# Mutating a minibinder against a Geobacteraceae phosphopantetheine-binding protein

The target is a phosphopantetheine-binding protein from Geobacteraceae, or possibly one domain of it.

Target sequence: MNTMEKLQQLVVKVSKGRLSEAVLTPEARLNEDLGLDSLAQSELIVLVEDTFAITVGLEEAAKVTTIGGILAFIEGTVVS

Starting binder: QRRRAGRRLSREERRALFEMFQREFDDFVRRNREELDALDDEDELFDVFRDFFRRLLEGLGLEDGDPNRAFFFALIKWMRRAIREFLRRRQQQ

Backbone model:
């Protein structure tokens, strides 16, 4: 299962099944398009950290707005 | 949503809130121990604590504030770690 597919599963989990994978594109905005509030976005990033064994800085986490932004955290740290 | 974004909390305010959050978490665990022990899954436990956490923040007027998002992230990270420790200790018995 690739990185995007894993990330999509985490988003579905955080939304408690409200969202389907079909709407989870890199351009999707976490709040405006997916309806995730600040708490849900924070939970998502923590789940991403755990799932992909990475650490996201607090200020970077506070600035992310899209699925693609979260994907960039994963891909930017995997190379190391 | 046009709810007032909270002002940026001071370092002292964040420390005090974090300490209070830890106490409220411990109190919640103690009051609800039997119900929590019936949950075997970290995700189920997190869902219970997420609702608790959300209500606590709403009561403090900290529902959503872009200036404080990094602080909320730190609280969530702590809470997830605390839940894992709760499960780990239970499994040692």
């Amino acid at each position: 299962m690739n990185t995007m597919e894993k990330l999509q599963q985490l988003v579905v989990k955080v939304s408690k099944g409200r969202l389907s994978e079909a709407v989870l594109t890199p351009e999707a905005r976490l709040n405006e398009d997916l309806g995730l509030d600040s708490l849900a976005q924070s939970e998502l990033i923590v789940l991403v950290e755990d799932t992909f064994a990475i650490t996201v800085g607090l200020e970077e986490a506070a600035k992310v707005t899209t699925i693609g932004g979260i994907l960039a955290f994963i891909e930017g740290t995997v190379v190391s | 949503q046009r709810r007032r974004a909270g002002r940026r909390l001071s370092r002292e305010e964040r420390r005090a809130l974090f300490e209070m959050f830890q106490r409220e978490f411990d109190d919640f665990v103690r009051r609800n121990r039997e119900e929590l022990d019936a949950l075997d899954d970290e995700d189920e436990l997190f869902d219970v604590f997420r609702d608790f956490f959300r209500r606590l923040l709403e009561g403090l007027g900290l529902e959503d504030g872009d200036p404080n998002r990094a602080f909320f992230f730190a609280l969530i990270k702590w809470m997830r770690r605390a839940i894992r420790e709760f499960l780990r200790r239970r499994q040692q018995q």

All structures and binding effects here are model predictions, and experiments might show something different.

## Charged positions on the binder's helices

K77->Q — predicted call: much worse than the starting design, our first incumbent. K77, on binder helix 3, forms a salt bridge with the target's E49. Glutamine is polar but neutral, and with it the binder has no reliable pose, which suggests the charge matters.

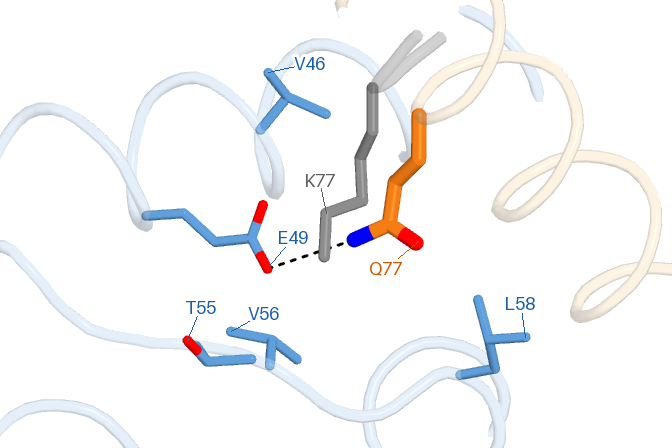
K77->Q near target V46, E49 and L58, with the old side chain gray, the new one orange and target residues blue. The close-ups each come from a single predicted structure, whose polar contacts are dashed; the discussion ignores those that don't recur across predictions.

Taken on its own, D51->L appears binding-neutral in the model, so the incumbent stays. D51, on helix 2, only grazes the target's K16, and leucine makes no lasting contact. There seems to be little to lose or gain here in this pose.

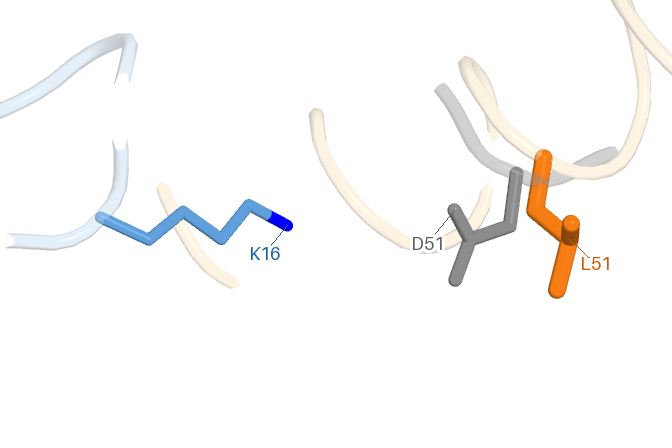
D51->L beside target K16.

Flagging K77->P — probably far looser than the incumbent, going by the prediction. The bridge to target E49 goes again, and no dependable pose emerges. Proline may also distort helix 3, since it lacks the backbone NH for a helical hydrogen bond.

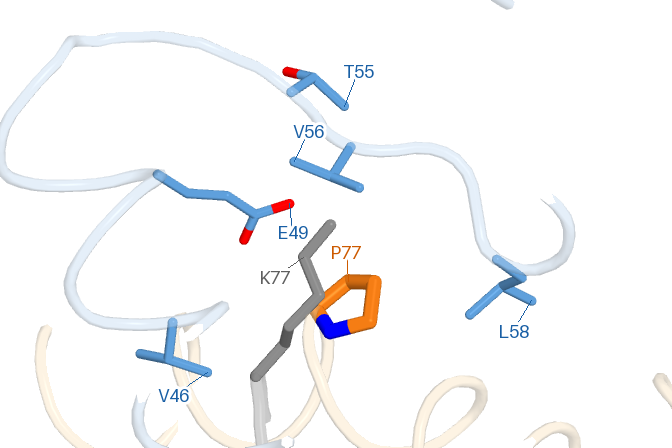
K77->P with target V46, E49 and L58.

## Helix 3 and the neighboring end of helix 2

F73->Y/R84->Y — computed call: worse. F73 lies against the target's S42, I45, V46, L58 and A61, while R84, further along helix 3, pairs with target D50. The variant does not dock convincingly. A hydroxyl in that mostly greasy patch could be costly, as could the lost charge, and this pair cannot separate the two.

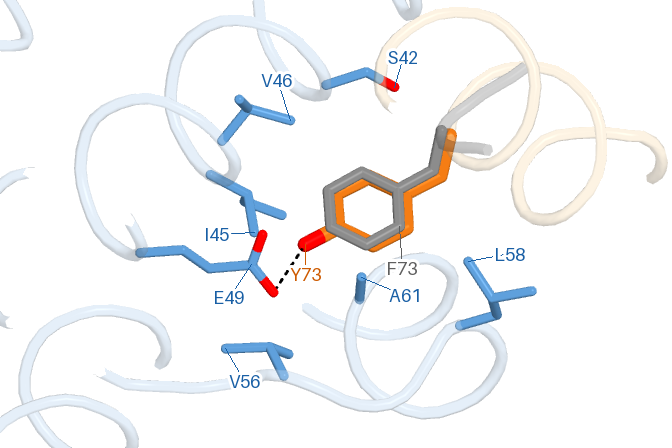
F73->Y among target S42, I45, V46, L58 and A61.

Taken together, R54->H/R84->M appears to disfavor binding in the model. R54, on helix 2, bridges to target D37 and rests on target L39. Histidine is shorter and mostly neutral, and methionine cannot replace the bridge from R84 to target D50. The pose becomes uncertain, plausibly because two charge pairs go at once.

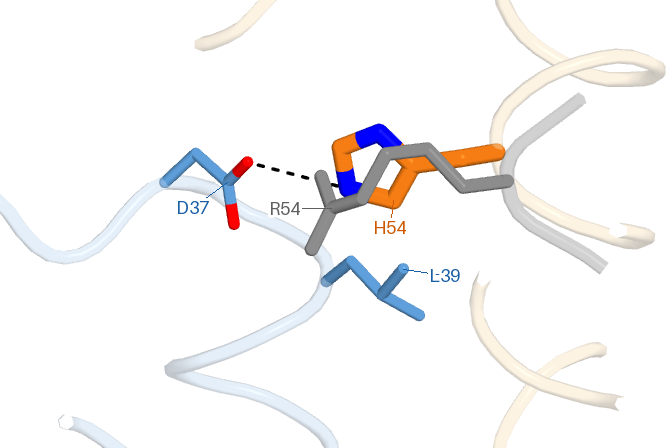
R54->H next to target D37 and L39.

Flagging K77->L — predicted to be looser than the incumbent. Leucine suits a helix, yet it too leaves the pose unresolved. What it shares with glutamine and proline is having no positive charge for target E49, the simplest explanation for all three results.

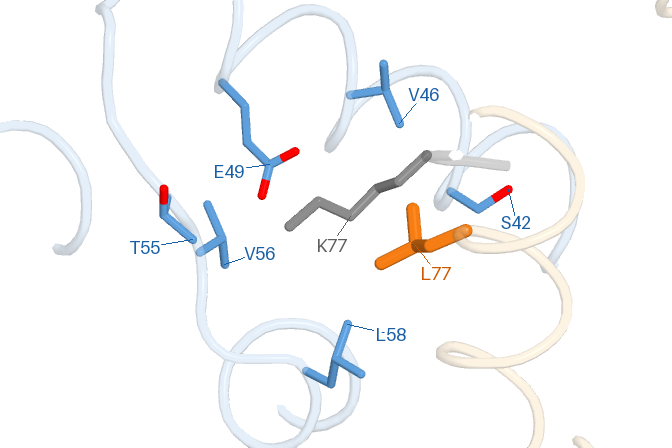
K77->L near target V46, E49 and L58.

A74->L/I76->N — predicted call: worse. On helix 3, A74 just brushes target L58, while I76 sits against target L39, S42 and V46. The variant has no trustworthy pose. Leucine adds bulk at the edge and asparagine puts an amide on a largely nonpolar surface, so either could be responsible.

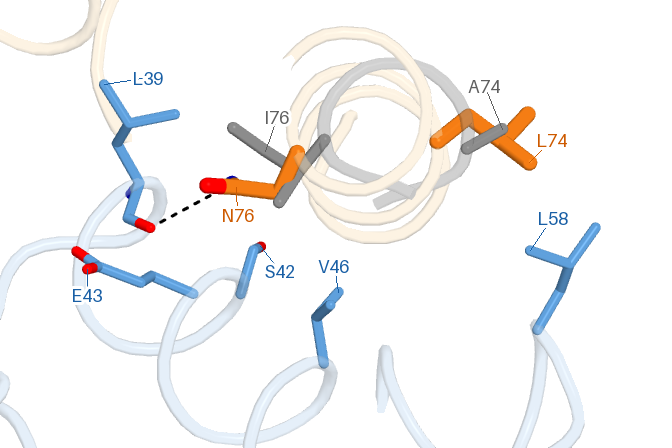
A74->L/I76->N with target L39, S42, V46 and L58.

Taken as a pair, D47->Q/I76->A appears to favor binding strongly in the model, and the variant becomes the incumbent. D47, on helix 2, sat close to the like-charged target E43. Glutamine removes that repulsion, hydrogen bonds to the backbone of target K13 and leans on target K16. A76 keeps only the contact with target S42.

Nearby, binder R50 gains a hydrogen bond to the target's V14 backbone and contacts with its L39 and A40, while binder R54 comes off that leucine. The smaller residue at 76 may let the helices settle differently, but this variant cannot apportion the credit.

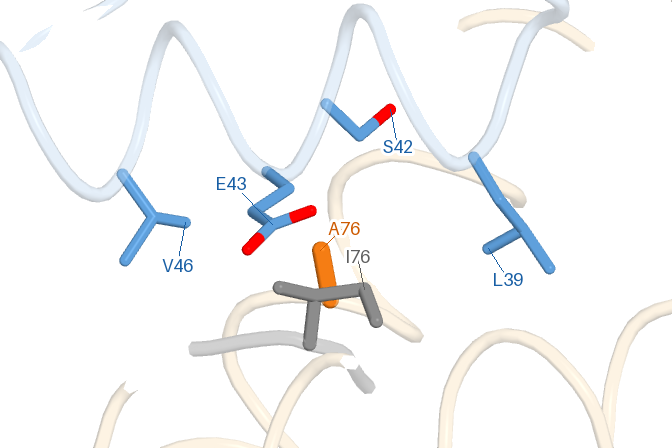
I76->A facing target L39, S42, E43 and V46.

## The connecting loop and the flanking helices

Flagging D66->M — expected to be far looser than the incumbent. D66, in the loop before helix 3, hardly reaches target A62, and methionine finds no stable partner. Binder G65 loses its backbone hydrogen bond to target S38, although binder D64 also leaves the like-charged target D37. The aspartate may help shape the loop, since its own contact does not explain so large a drop.

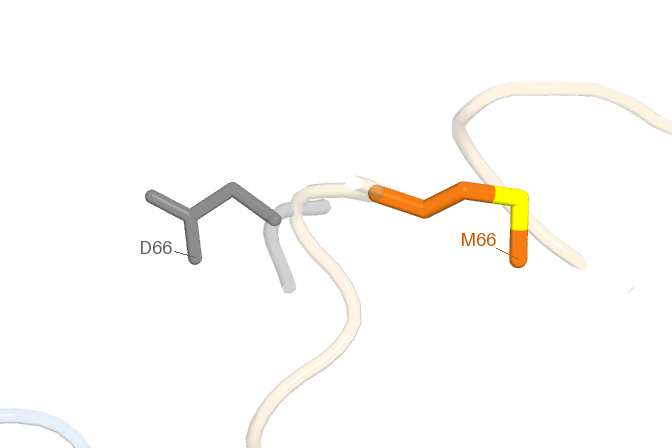
D66->M, with the old binder laid onto the new pose and no target residue close enough to draw.

Q47->E — modelled call: much worse. Glutamate is nearly the same shape as glutamine, but it brings a negative charge back beside target E43. The contacts with target K13 and K16 disappear, as does the loop's bond from G65 to target S38. This single mutation supports the idea that removing the charge of D47 contributed to the earlier gain.

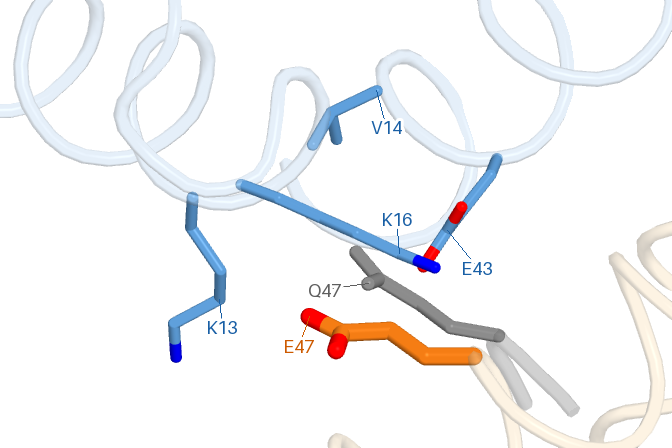
Q47->E amid target K13, V14, K16 and E43.

Taken together, F53->R/R84->L appears to disfavor binding heavily in the model, with no settled pose. F53, on helix 2, scarcely meets target L39 and may mainly support the binder's own core, where arginine would fit poorly. Leucine at 84 also gives up the bridge to target D50, so the cause is ambiguous.

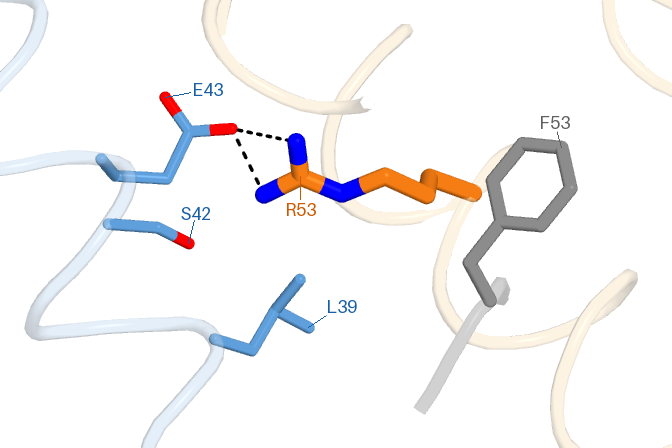
F53->R near target L39, S42 and E43.

Flagging G65->A/R84->K — probably looser than the incumbent, by prediction. Lysine keeps the salt bridge to target D50. Alanine loses the loop's backbone hydrogen bond to target S38, and binder Q47 slips off target K16. Glycine can adopt backbone angles that alanine resists, making the loop a reasonable suspect, though neither mutation is tested alone.

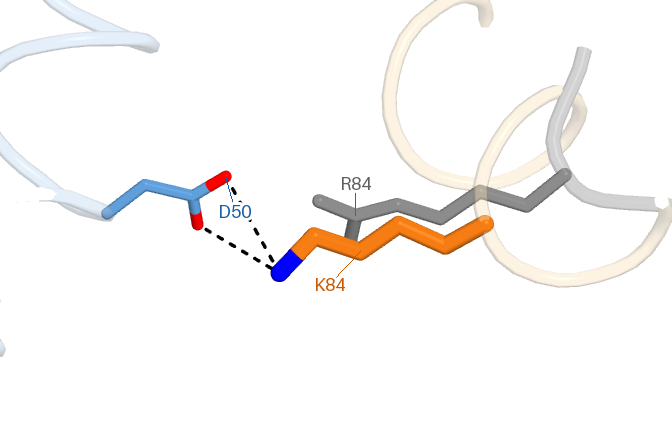
R84->K beside target D50.

## Packing around the target's L39 and S42

F21->A — predicted call: much worse. Neither side chain at this helix 1 position has a persistent contact with the target, yet binder L75 loses its hold on target L39. The effect is presumably indirect: removing a large ring may loosen the bundle that positions the binding helices.

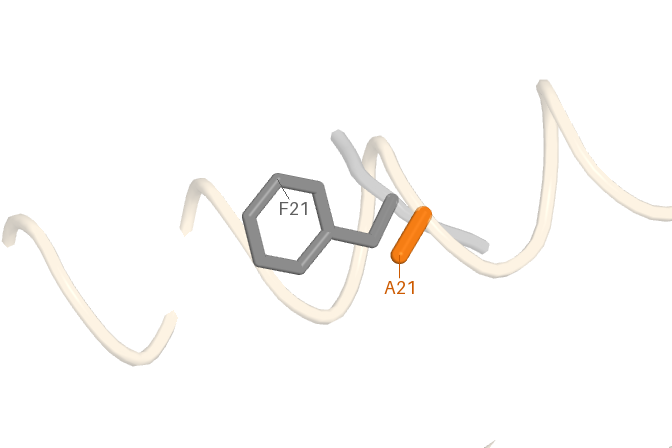
F21->A, with no target residue close enough to draw.

Taken on its own, A76->Q appears strongly unfavorable for predicted binding. Alanine fits against target S42, whereas glutamine leaves the binder without a credible pose. Both amides tried here occur in losing variants, while isoleucine and alanine both allow docking. I read this as a tight spot that prefers a nonpolar side chain.

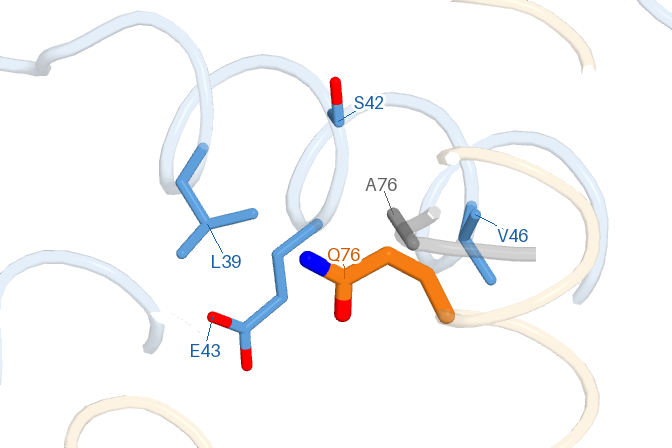
A76->Q facing target L39, S42, E43 and V46.

Flagging F72->Y — expected to be much looser than the incumbent. Both rings rest on target S38 from helix 3. With tyrosine, binder A74 gains contact with target L58 and binder L75 loses target L39. The hydroxyl may nudge the helix, but these small changes do not account well for the size of the loss.

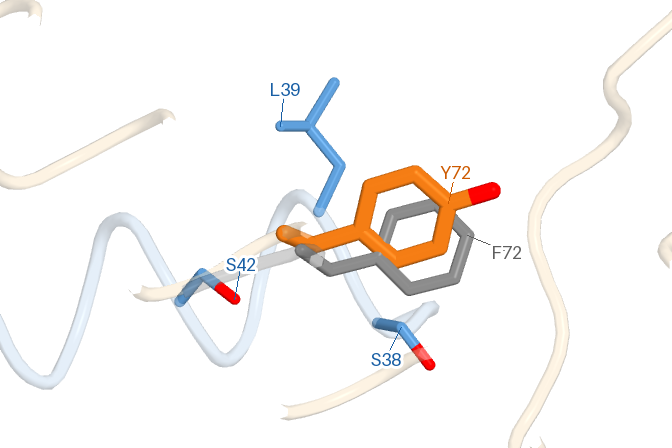
F72->Y with target S38, L39 and S42.

## The target's acidic side chains

R54->Q/K77->E — computed call: much worse. This removes the bridges to target D37 and E49 and puts a negative charge where the partner of E49 used to be. No clear pose survives. That fits the other K77 variants, but says little about R54 alone.

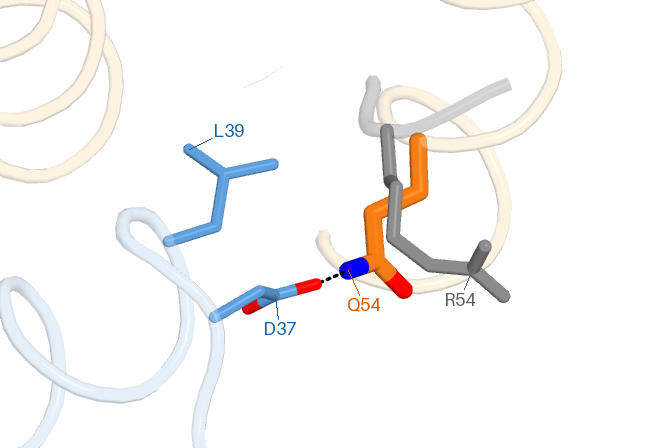
R54->Q next to target D37 and L39.

Taken as a pair, A70->F/R80->I appears to disfavor binding sharply in the model. On helix 3, A70 touches target L58, and R80 lies over target V46 while bridging to target E49 and D50. In the variant, F70 meets target E59 and A62 instead, I80 contacts target E43 and V46, and the pose shifts.

Binder R81 takes over both salt bridges, but binder D43 loses its packing on target K13, and Q47 loses its hydrogen bond there. The new contacts apparently do not repay that displacement, whichever mutation drives it.

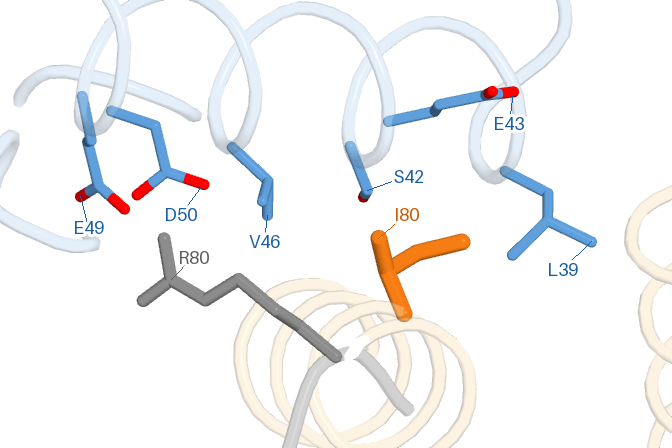
R80->I with target E43, V46, E49 and D50.

Flagging R50->I — predicted to be tighter than the incumbent, which it replaces. R50, on helix 2, has a salt bridge to target E43, a hydrogen bond to the target's V14 backbone and contacts with its L39 and A40, but it also sits near the positive target K16. Isoleucine drops the polar interactions and the repulsion, and keeps contact with target L39 and E43.

Binder F46 now also reaches target V46 and L47, though the G65 bond to target S38 and the L75 contact with target L39 are lost. Relief from repulsion and better nonpolar packing plausibly outweigh those losses.

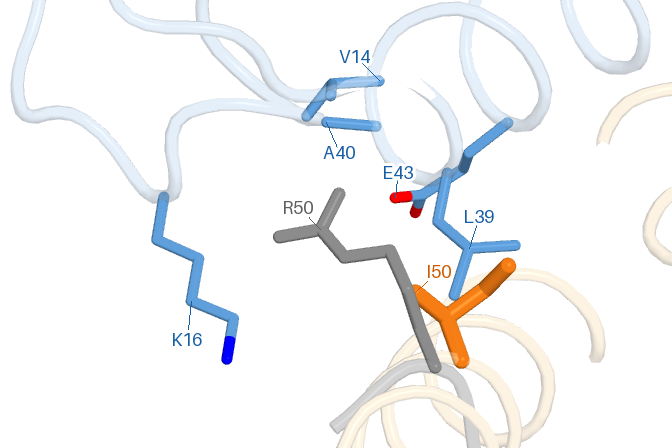
R50->I among target V14, K16, L39, A40 and E43.

## What this target wants from a binder

The best design carries D47->Q/R50->I/I76->A. It is predicted to bind far better than the start, with a confidently modelled interface.

Final binder: QRRRAGRRLSREERRALFEMFQREFDDFVRRNREELDALDDEDELFQVFIDFFRRLLEGLGLEDGDPNRAFFFALAKWMRRAIREFLRRRQQQ

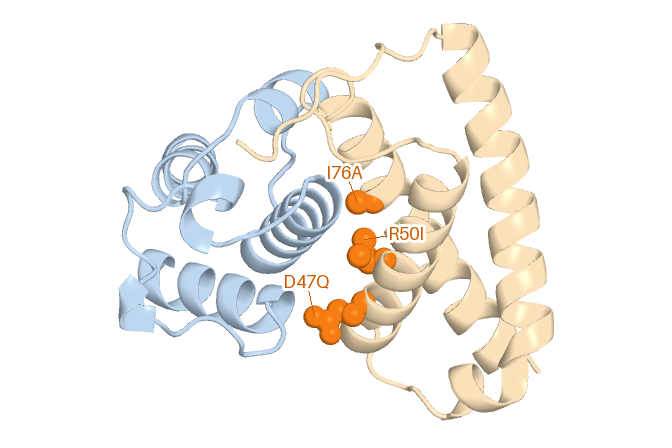
The final complex, with the target pale blue, the binder pale orange and side chains that differ from the start as orange spheres.

The predictions favor a nonpolar center. Binder F73 covers target I45, V46, V56, L58 and A61, binder F46 reaches target V46 and L47, and binder F72 and I50 rest on target L39. Small A76 fits against target S42. Beside the target's K13, K16 and E43, binder position 47 does best with neutral, hydrogen-bonding glutamine.

Around that center, the predictions favor complementary charges: binder K77 for target E49, R80 and R84 for target D50, and R54 for target D37. Only K77 is tested by single mutations. Binder D43 and D51 pair with target K13 and K16, while binder R69 hydrogen bonds to target Q41 and the backbone of target A62 and V64.

The modelled results argue against an acid at binder position 47, an amide at 76, tyrosine at 72 and loss of the charge at 77. They also favor keeping binder F21 and D66, which seem to matter despite having little direct contact with the target.